Design review of a nanobody against an antibiotic biosynthesis monooxygenase

The starting design is a 118-residue nanobody that meets its target, an antibiotic biosynthesis monooxygenase from Gammaproteobacteria, with all three CDR loops and part of its framework. All structures and binding outcomes here are computed predictions, not measurements.

Target: MLTIMATLKVKPEYLSEYLLLAKELTRETFGKRKGCLAYSFLQQRDNPTQFVLYEQWDSQDTLNHHIQWLIEKLGPAKPDGFLPQKLMDMYQDGHVNYYRVME

Starting design: QVQLVESGGGLVQPGGSLRLSCAASGFNIDNLSMNWYRQVPGQGLEWVTSISLVDFLKYADSVKGRFTVSRDNPKSTVSLQMNSLKPEDTGVYYCMAYSDLDQKDKHWGQGTQVTVSS

In silico complex, binder last:
């Protein structure tokens, strides 16, 4: 199981478009994509361009299939990239961390 | 101090094999994409292969089936196994680390020479 937190800063000029995209991706991913256990965009209350994307996938393979679907939906990655470049262009910066769920 | 250091280059005959290594120090590669590029004499910098933070692999067509990239996060290393080497694989091979989400902060190694010649 993969647990992922992406901390994302959206460029202000893309904020309106990003909000619509985040809602669409949530609708099409959570409860729909094979192996998706969690998929939520979280907007910071007092900083509207700051987001966290919280994801859980049952395997690396199901996450990889989802990333390929994102490429089909949103366009290609750069050769040395793995995510749709059009989506990456909406971010000012960000980073991704993997977590283990503690019991 | 943040560094990437490549090793394992050398002289090899056509059809031979080499294994390149890229060691990171001063930072953690666990959440970074790792890449190999090569500088071929008389040509520009050419992308060779990439491995994502979740081990998704991409290869340039010219090396697919012959080269294998892998990563060992506990050891902070990335490896490139190069089989069936050809003279056109000759060049300086560079390791590069970055995140798709921070594409302006790329960390490059110094390079290691690979020479494929009779």

Numbering runs sequentially along each chain, without an antibody scheme, and edits are always to the binder. Binder Ser33, Ser50, Ser52, Phe56 and Lys58 gather around Phe82 in a target loop, while framework Tyr37 hydrogen-bonds to that loop's Asp80. In CDR3, Leu101 lies against target Leu8, Met88 and Tyr91. In CDR1, Asn31 meets a target strand at Val96 and Asn97.

Candidate 1. Leu53→Tyr, Val54→Met and Gln103→Arg together are predicted to weaken binding. Leu53 and Val54 rest against target Tyr98 and nearby residues, and Gln103 hydrogen-bonds to target Gln85. Larger side chains may crowd CDR2, but the variant has no reliable placement to show this. The start remains the working design.

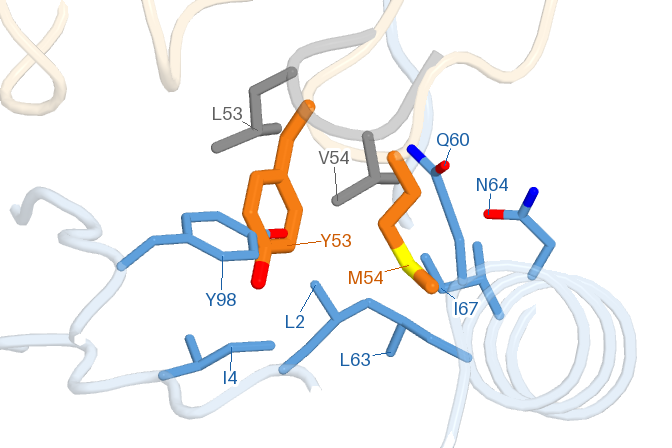
Leu53→Tyr and Val54→Met overlaid on the earlier pose near target Gln60, Leu63 and Tyr98, with old side chains gray, new ones orange and target residues blue. Throughout, dashed lines are the polar contacts of just the one model drawn; only those that persist from model to model count as bonds in the text.

Candidate 2. The Lys58→Gln and Leu101→Phe substitutions enhance predicted affinity. Phe101 keeps leucine's contacts with target Leu8, Met88 and Tyr91 and adds Asp93, though the His95 contact and backbone bond to Gly94 go. Of lysine's contacts with the target loop, Gln58 retains only a hydrogen bond to the Gly81 backbone. The ring may fill the hydrophobic patch better, but neither edit is tested alone. Both carry forward.

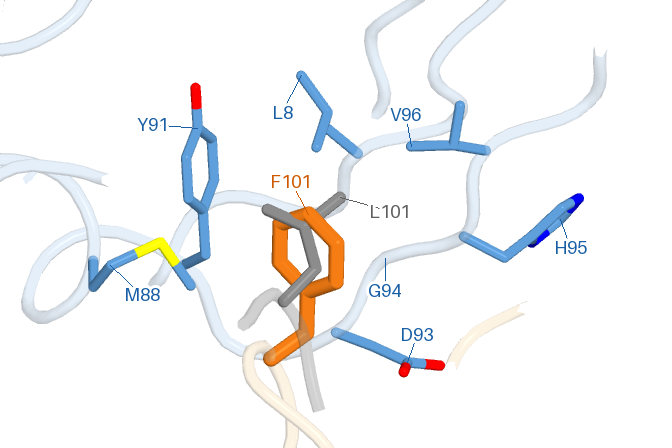
Leu101→Phe beside target Leu8, Met88 and Tyr91.

Candidate 3. With Asn31→Gln and Tyr98→Ile, the complex is expected to form more readily. The longer Gln31 keeps the hydrogen bond to the target's Val96 backbone and makes another to Asn97, which plausibly helps. Binder position 98 only grazes the target loop before and after, and binder Phe56 gains contact with target Ile71. Both edits join the working design.

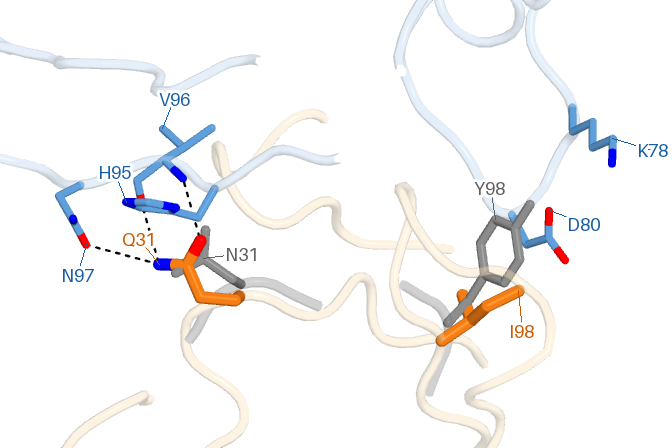
Asn31→Gln and Tyr98→Ile with target Asp80, Val96 and Asn97.

Candidate 4. Asp100→Tyr with Phe101→Asn greatly weakens modelled binding, and no dependable pose emerges. Asp100 ordinarily touches target Phe82, while Phe101 covers the hydrophobic patch. A small polar amide seems a poor replacement for that ring, although the tyrosine could also contribute. Neither is kept.

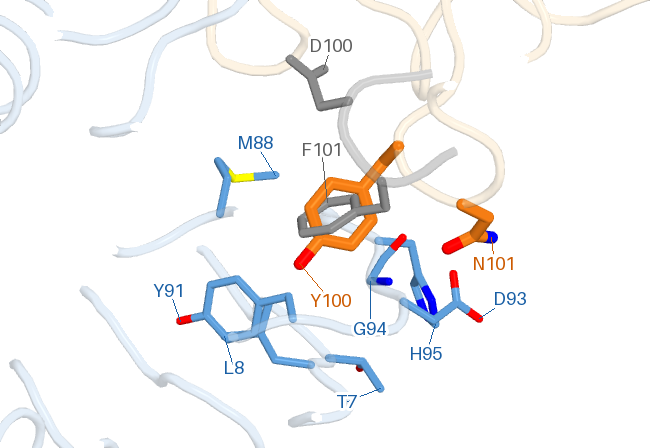
Phe101→Asn and Asp100→Tyr overlaid on the earlier pose near target Leu8, Met88 and Tyr91.

Candidate 5. The Ser52→Gly and Asp100→Glu substitutions reduce computed affinity. Glu100 adds a hydrogen bond to the backbone of target Phe82, but glycine gives up serine's packing on that residue, and binder Leu53 leaves target Val96. The lost packing may outweigh the new bond. The working design stands.

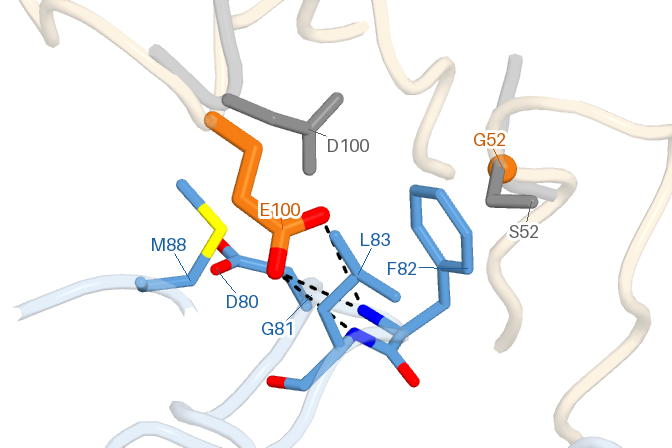
Asp100→Glu and Ser52→Gly around target Gly81 and Phe82.

Candidate 6. If the binder takes Ser52→Thr and Val54→Leu, the complex is predicted to form about as readily. Thr52 still touches target Phe82, and Leu54 keeps its backbone bonds to target Gln60 and Tyr98 while reaching Ile67. Binder Phe56 and Gln58 each lose a contact with the target loop, perhaps cancelling the gain. The edits are not adopted.

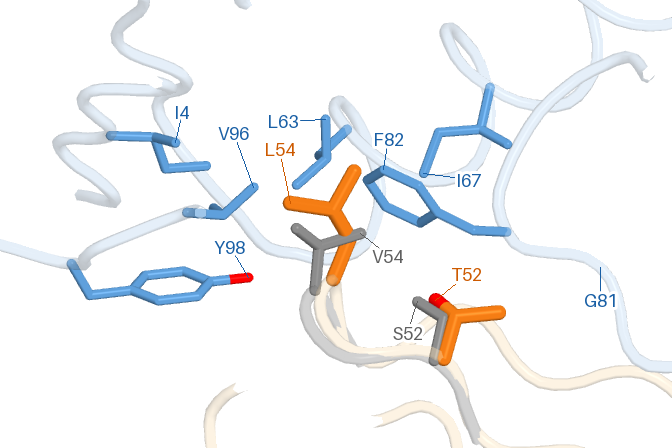
Val54→Leu and Ser52→Thr near target Ile67, Phe82 and Tyr98.

Candidate 7. Ser50→Lys, Ser52→Gly and Phe101→Ile sharply weaken predicted binding. Lys50 adds contacts with target Asp80 and Gly81, but Gly52 lets go of target Phe82. Ile101 lies along the target strand and no longer reaches Leu8, Met88 or Tyr91. Uncovering hydrophobic surface at both sites is a likely cause, and all are dropped.

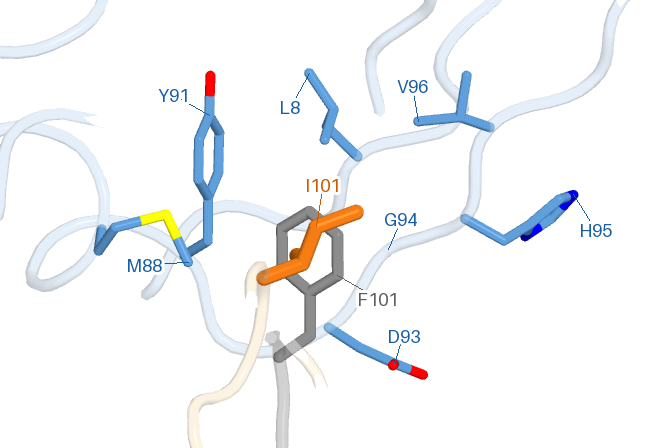
Phe101→Ile with target Leu8, Met88, Tyr91 and His95.

Candidate 8. The Gln31→Leu, Ser33→Tyr and Asn35→Gln substitutions greatly reduce expected affinity, leaving the pose uncertain. Leucine cannot make glutamine's side-chain hydrogen bonds at the target strand. Ser33 and Asn35 sit by target Asp80, where larger residues might not fit. The edits are discarded.

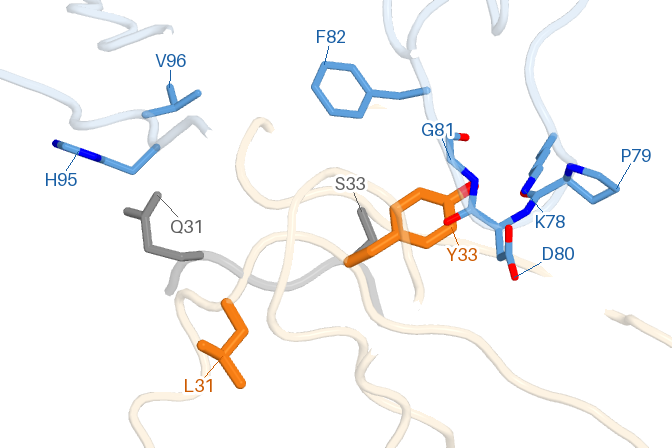
Gln31→Leu and Ser33→Tyr overlaid on the earlier pose near target Asp80, Phe82 and Val96.

Candidate 9. After Ser52→Lys and Phe56→Glu, the complex is predicted to form far less readily. No convincing placement is found. In the working design, which stays, both positions touch target Phe82, and Phe56 also leans on the target helix at Asn64, Ile67 and Ile71. Burying charges on this largely nonpolar surface is probably costly.

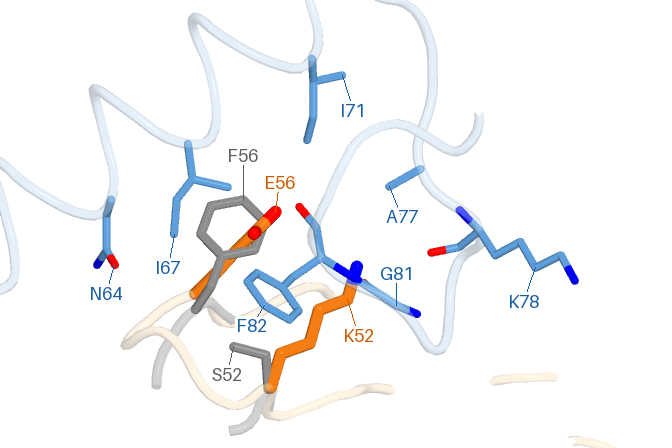
Ser52→Lys and Phe56→Glu overlaid on the earlier pose near target Ile67, Ile71 and Phe82.

Candidate 10. Gln31→Lys with Ser52→Val greatly weakens computed binding and leaves the pose unresolved. Lysine cannot both donate and accept hydrogen bonds at the target strand as glutamine can. Valine removes a hydroxyl beside target Phe82; since similarly sized threonine is tolerated in candidate 6, bulk alone is an unlikely explanation. Neither edit stays.

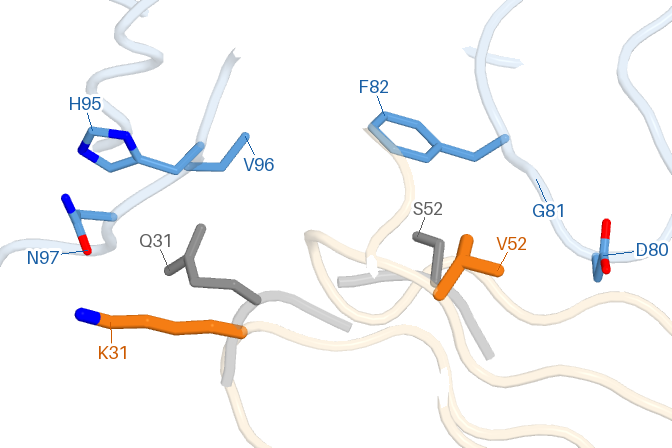
Gln31→Lys and Ser52→Val with target Phe82, Val96 and Asn97.

Candidate 11. The Leu53→Ile, Phe56→Tyr and Gln103→Arg substitutions enhance modelled affinity. Ile53 keeps contact with target Phe82 and Val96, and Tyr56 retains target Asn64, Ile67 and Phe82 but not Ile71. Where glutamine hydrogen-bonds to target Lys78, Arg103 packs against it, despite their like charges, and forms a salt bridge with target Asp80. That bridge is a plausible source of the gain, though it is not isolated. All three enter the working design.

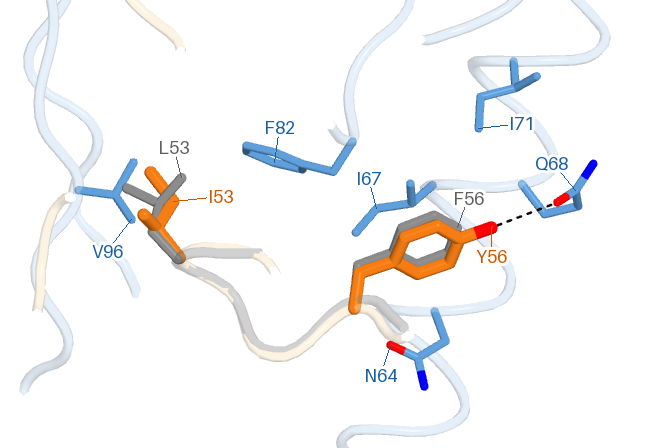
Phe56→Tyr and Leu53→Ile beside target Asn64, Ile67, Phe82 and Val96.

Candidate 12. With Gln31→Glu and Phe101→His, the complex is expected to form much less readily, and its geometry is unreliable. Glutamate lacks the amide donor that Gln31 can offer the target's Val96 backbone, and histidine brings a smaller, more polar ring to the hydrophobic patch. Either could be responsible, and both are set aside.

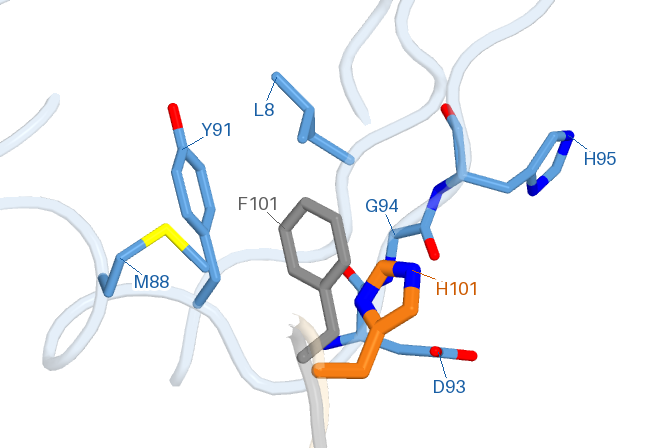
Phe101→His overlaid on the earlier pose near target Leu8, Met88 and Tyr91.

Candidate 13. Ile53→Leu with Asp100→Tyr has essentially no effect on predicted binding. Leu53 keeps isoleucine's partners, and Tyr100 touches target Gly81 as well as Phe82, while binder Gln31 and Tyr37 each lose a hydrogen bond. This tolerance of tyrosine points to Phe101→Asn as the likelier problem in candidate 4. The working design is unchanged.

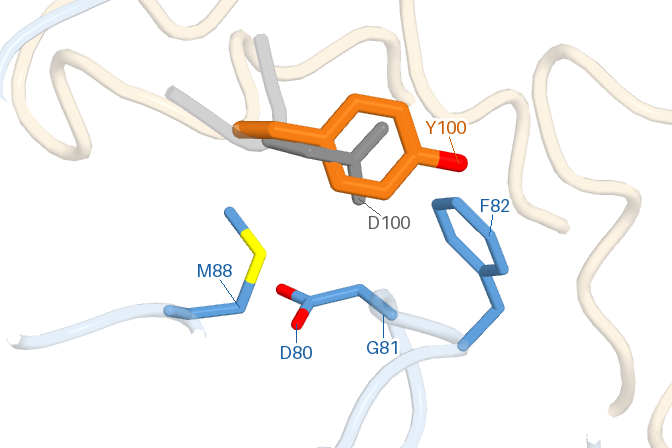
Asp100→Tyr beside target Gly81 and Phe82.

Candidate 14. The Ser52→Met and Arg103→Ser substitutions strongly reduce computed affinity. Met52 touches target Gly81 as well as Phe82, but Ser103 loses the salt bridge and only brushes target Lys78. Hydrogen bonds from binder Tyr37 to target Asp80 and from binder Gln58 to target Gly81 also go, suggesting a looser hold on the loop. Neither edit is retained.

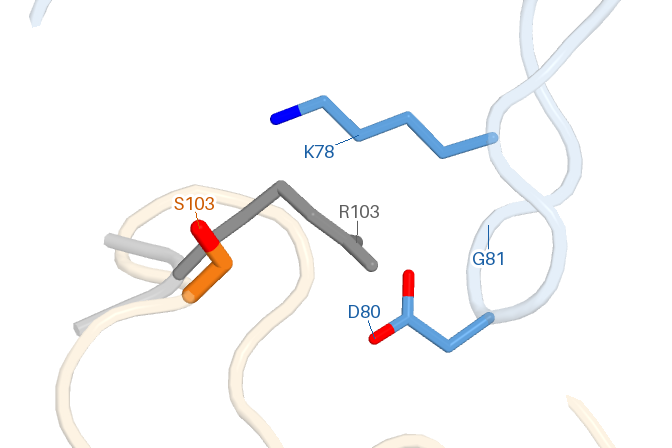
Arg103→Ser near target Lys78 and Asp80.

Candidate 15. If the binder undergoes Asp55→Gly and Arg103→Glu, the complex is predicted to form less readily. Position 55 makes little contact either way. Glu103 pairs with target Lys78 instead of Asp80, which also loses its bond to binder Tyr37. Asp80 may be the more useful partner, although glycine could also loosen CDR2. The working design stands.

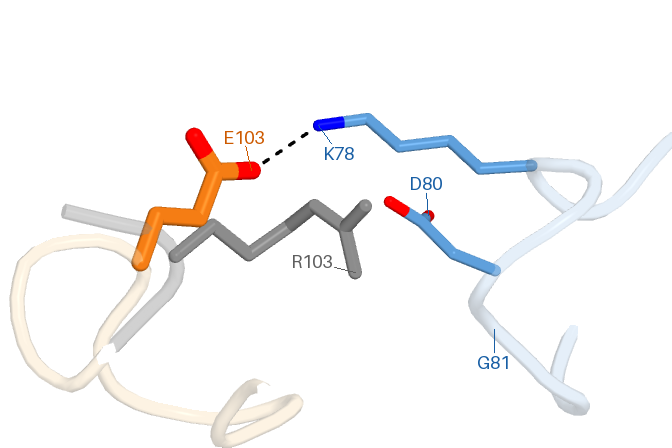
Arg103→Glu near target Lys78 and Asp80.

Candidate 16. Ser50→Ala, Ser52→Gly and Asp100→Leu greatly weaken modelled binding. Leu100 gains contact with target Met88, but Ala50 loses the hydrogen bond to the target's Pro79 backbone, and Gly52 scarcely reaches target Phe82. Removing both serines probably costs more than leucine returns. None is kept.

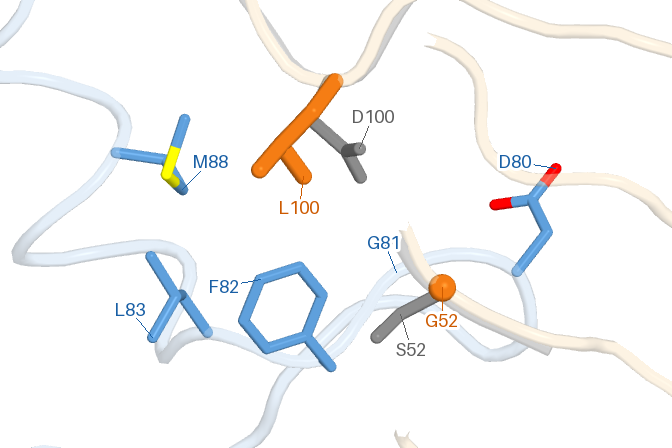
Asp100→Leu and Ser52→Gly near target Phe82 and Met88.

The best design overall is candidate 11, predicted to bind far better than the start and with a confidently modelled interface. It carries Asn31→Gln, Leu53→Ile, Phe56→Tyr, Lys58→Gln, Tyr98→Ile, Leu101→Phe and Gln103→Arg.

Final design: QVQLVESGGGLVQPGGSLRLSCAASGFNIDQLSMNWYRQVPGQGLEWVTSISIVDYLQYADSVKGRFTVSRDNPKSTVSLQMNSLKPEDTGVYYCMAISDFDRKDKHWGQGTQVTVSS

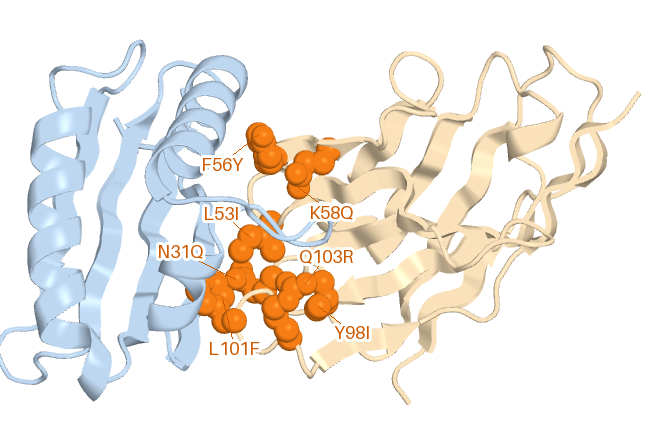
The final complex, with the target pale blue, the binder pale orange and side chains that differ from the start as orange spheres.

Because every candidate combines edits, preferences at single positions are inferences. The predictions favor phenylalanine at binder position 101 against target Leu8, Met88 and Tyr91, and glutamine at 31 to hydrogen-bond with target Val96 and Asn97. Around target Phe82, they favor a binder with a small hydroxyl side chain at 52, aliphatic residues at 53 and 54, and an aromatic ring at 56. Along the rest of that loop, they favor binder Ser50 and Gln58 bonding to the backbone, with Tyr37 and Arg103 engaging target Asp80. Binder position 100 accepts aspartate or tyrosine. They disfavor combinations that put smaller or polar residues at 101, remove the amide at 31, place glycine or a long side chain at 52, bury new charges at 52 and 56, or give up the salt bridge to target Asp80.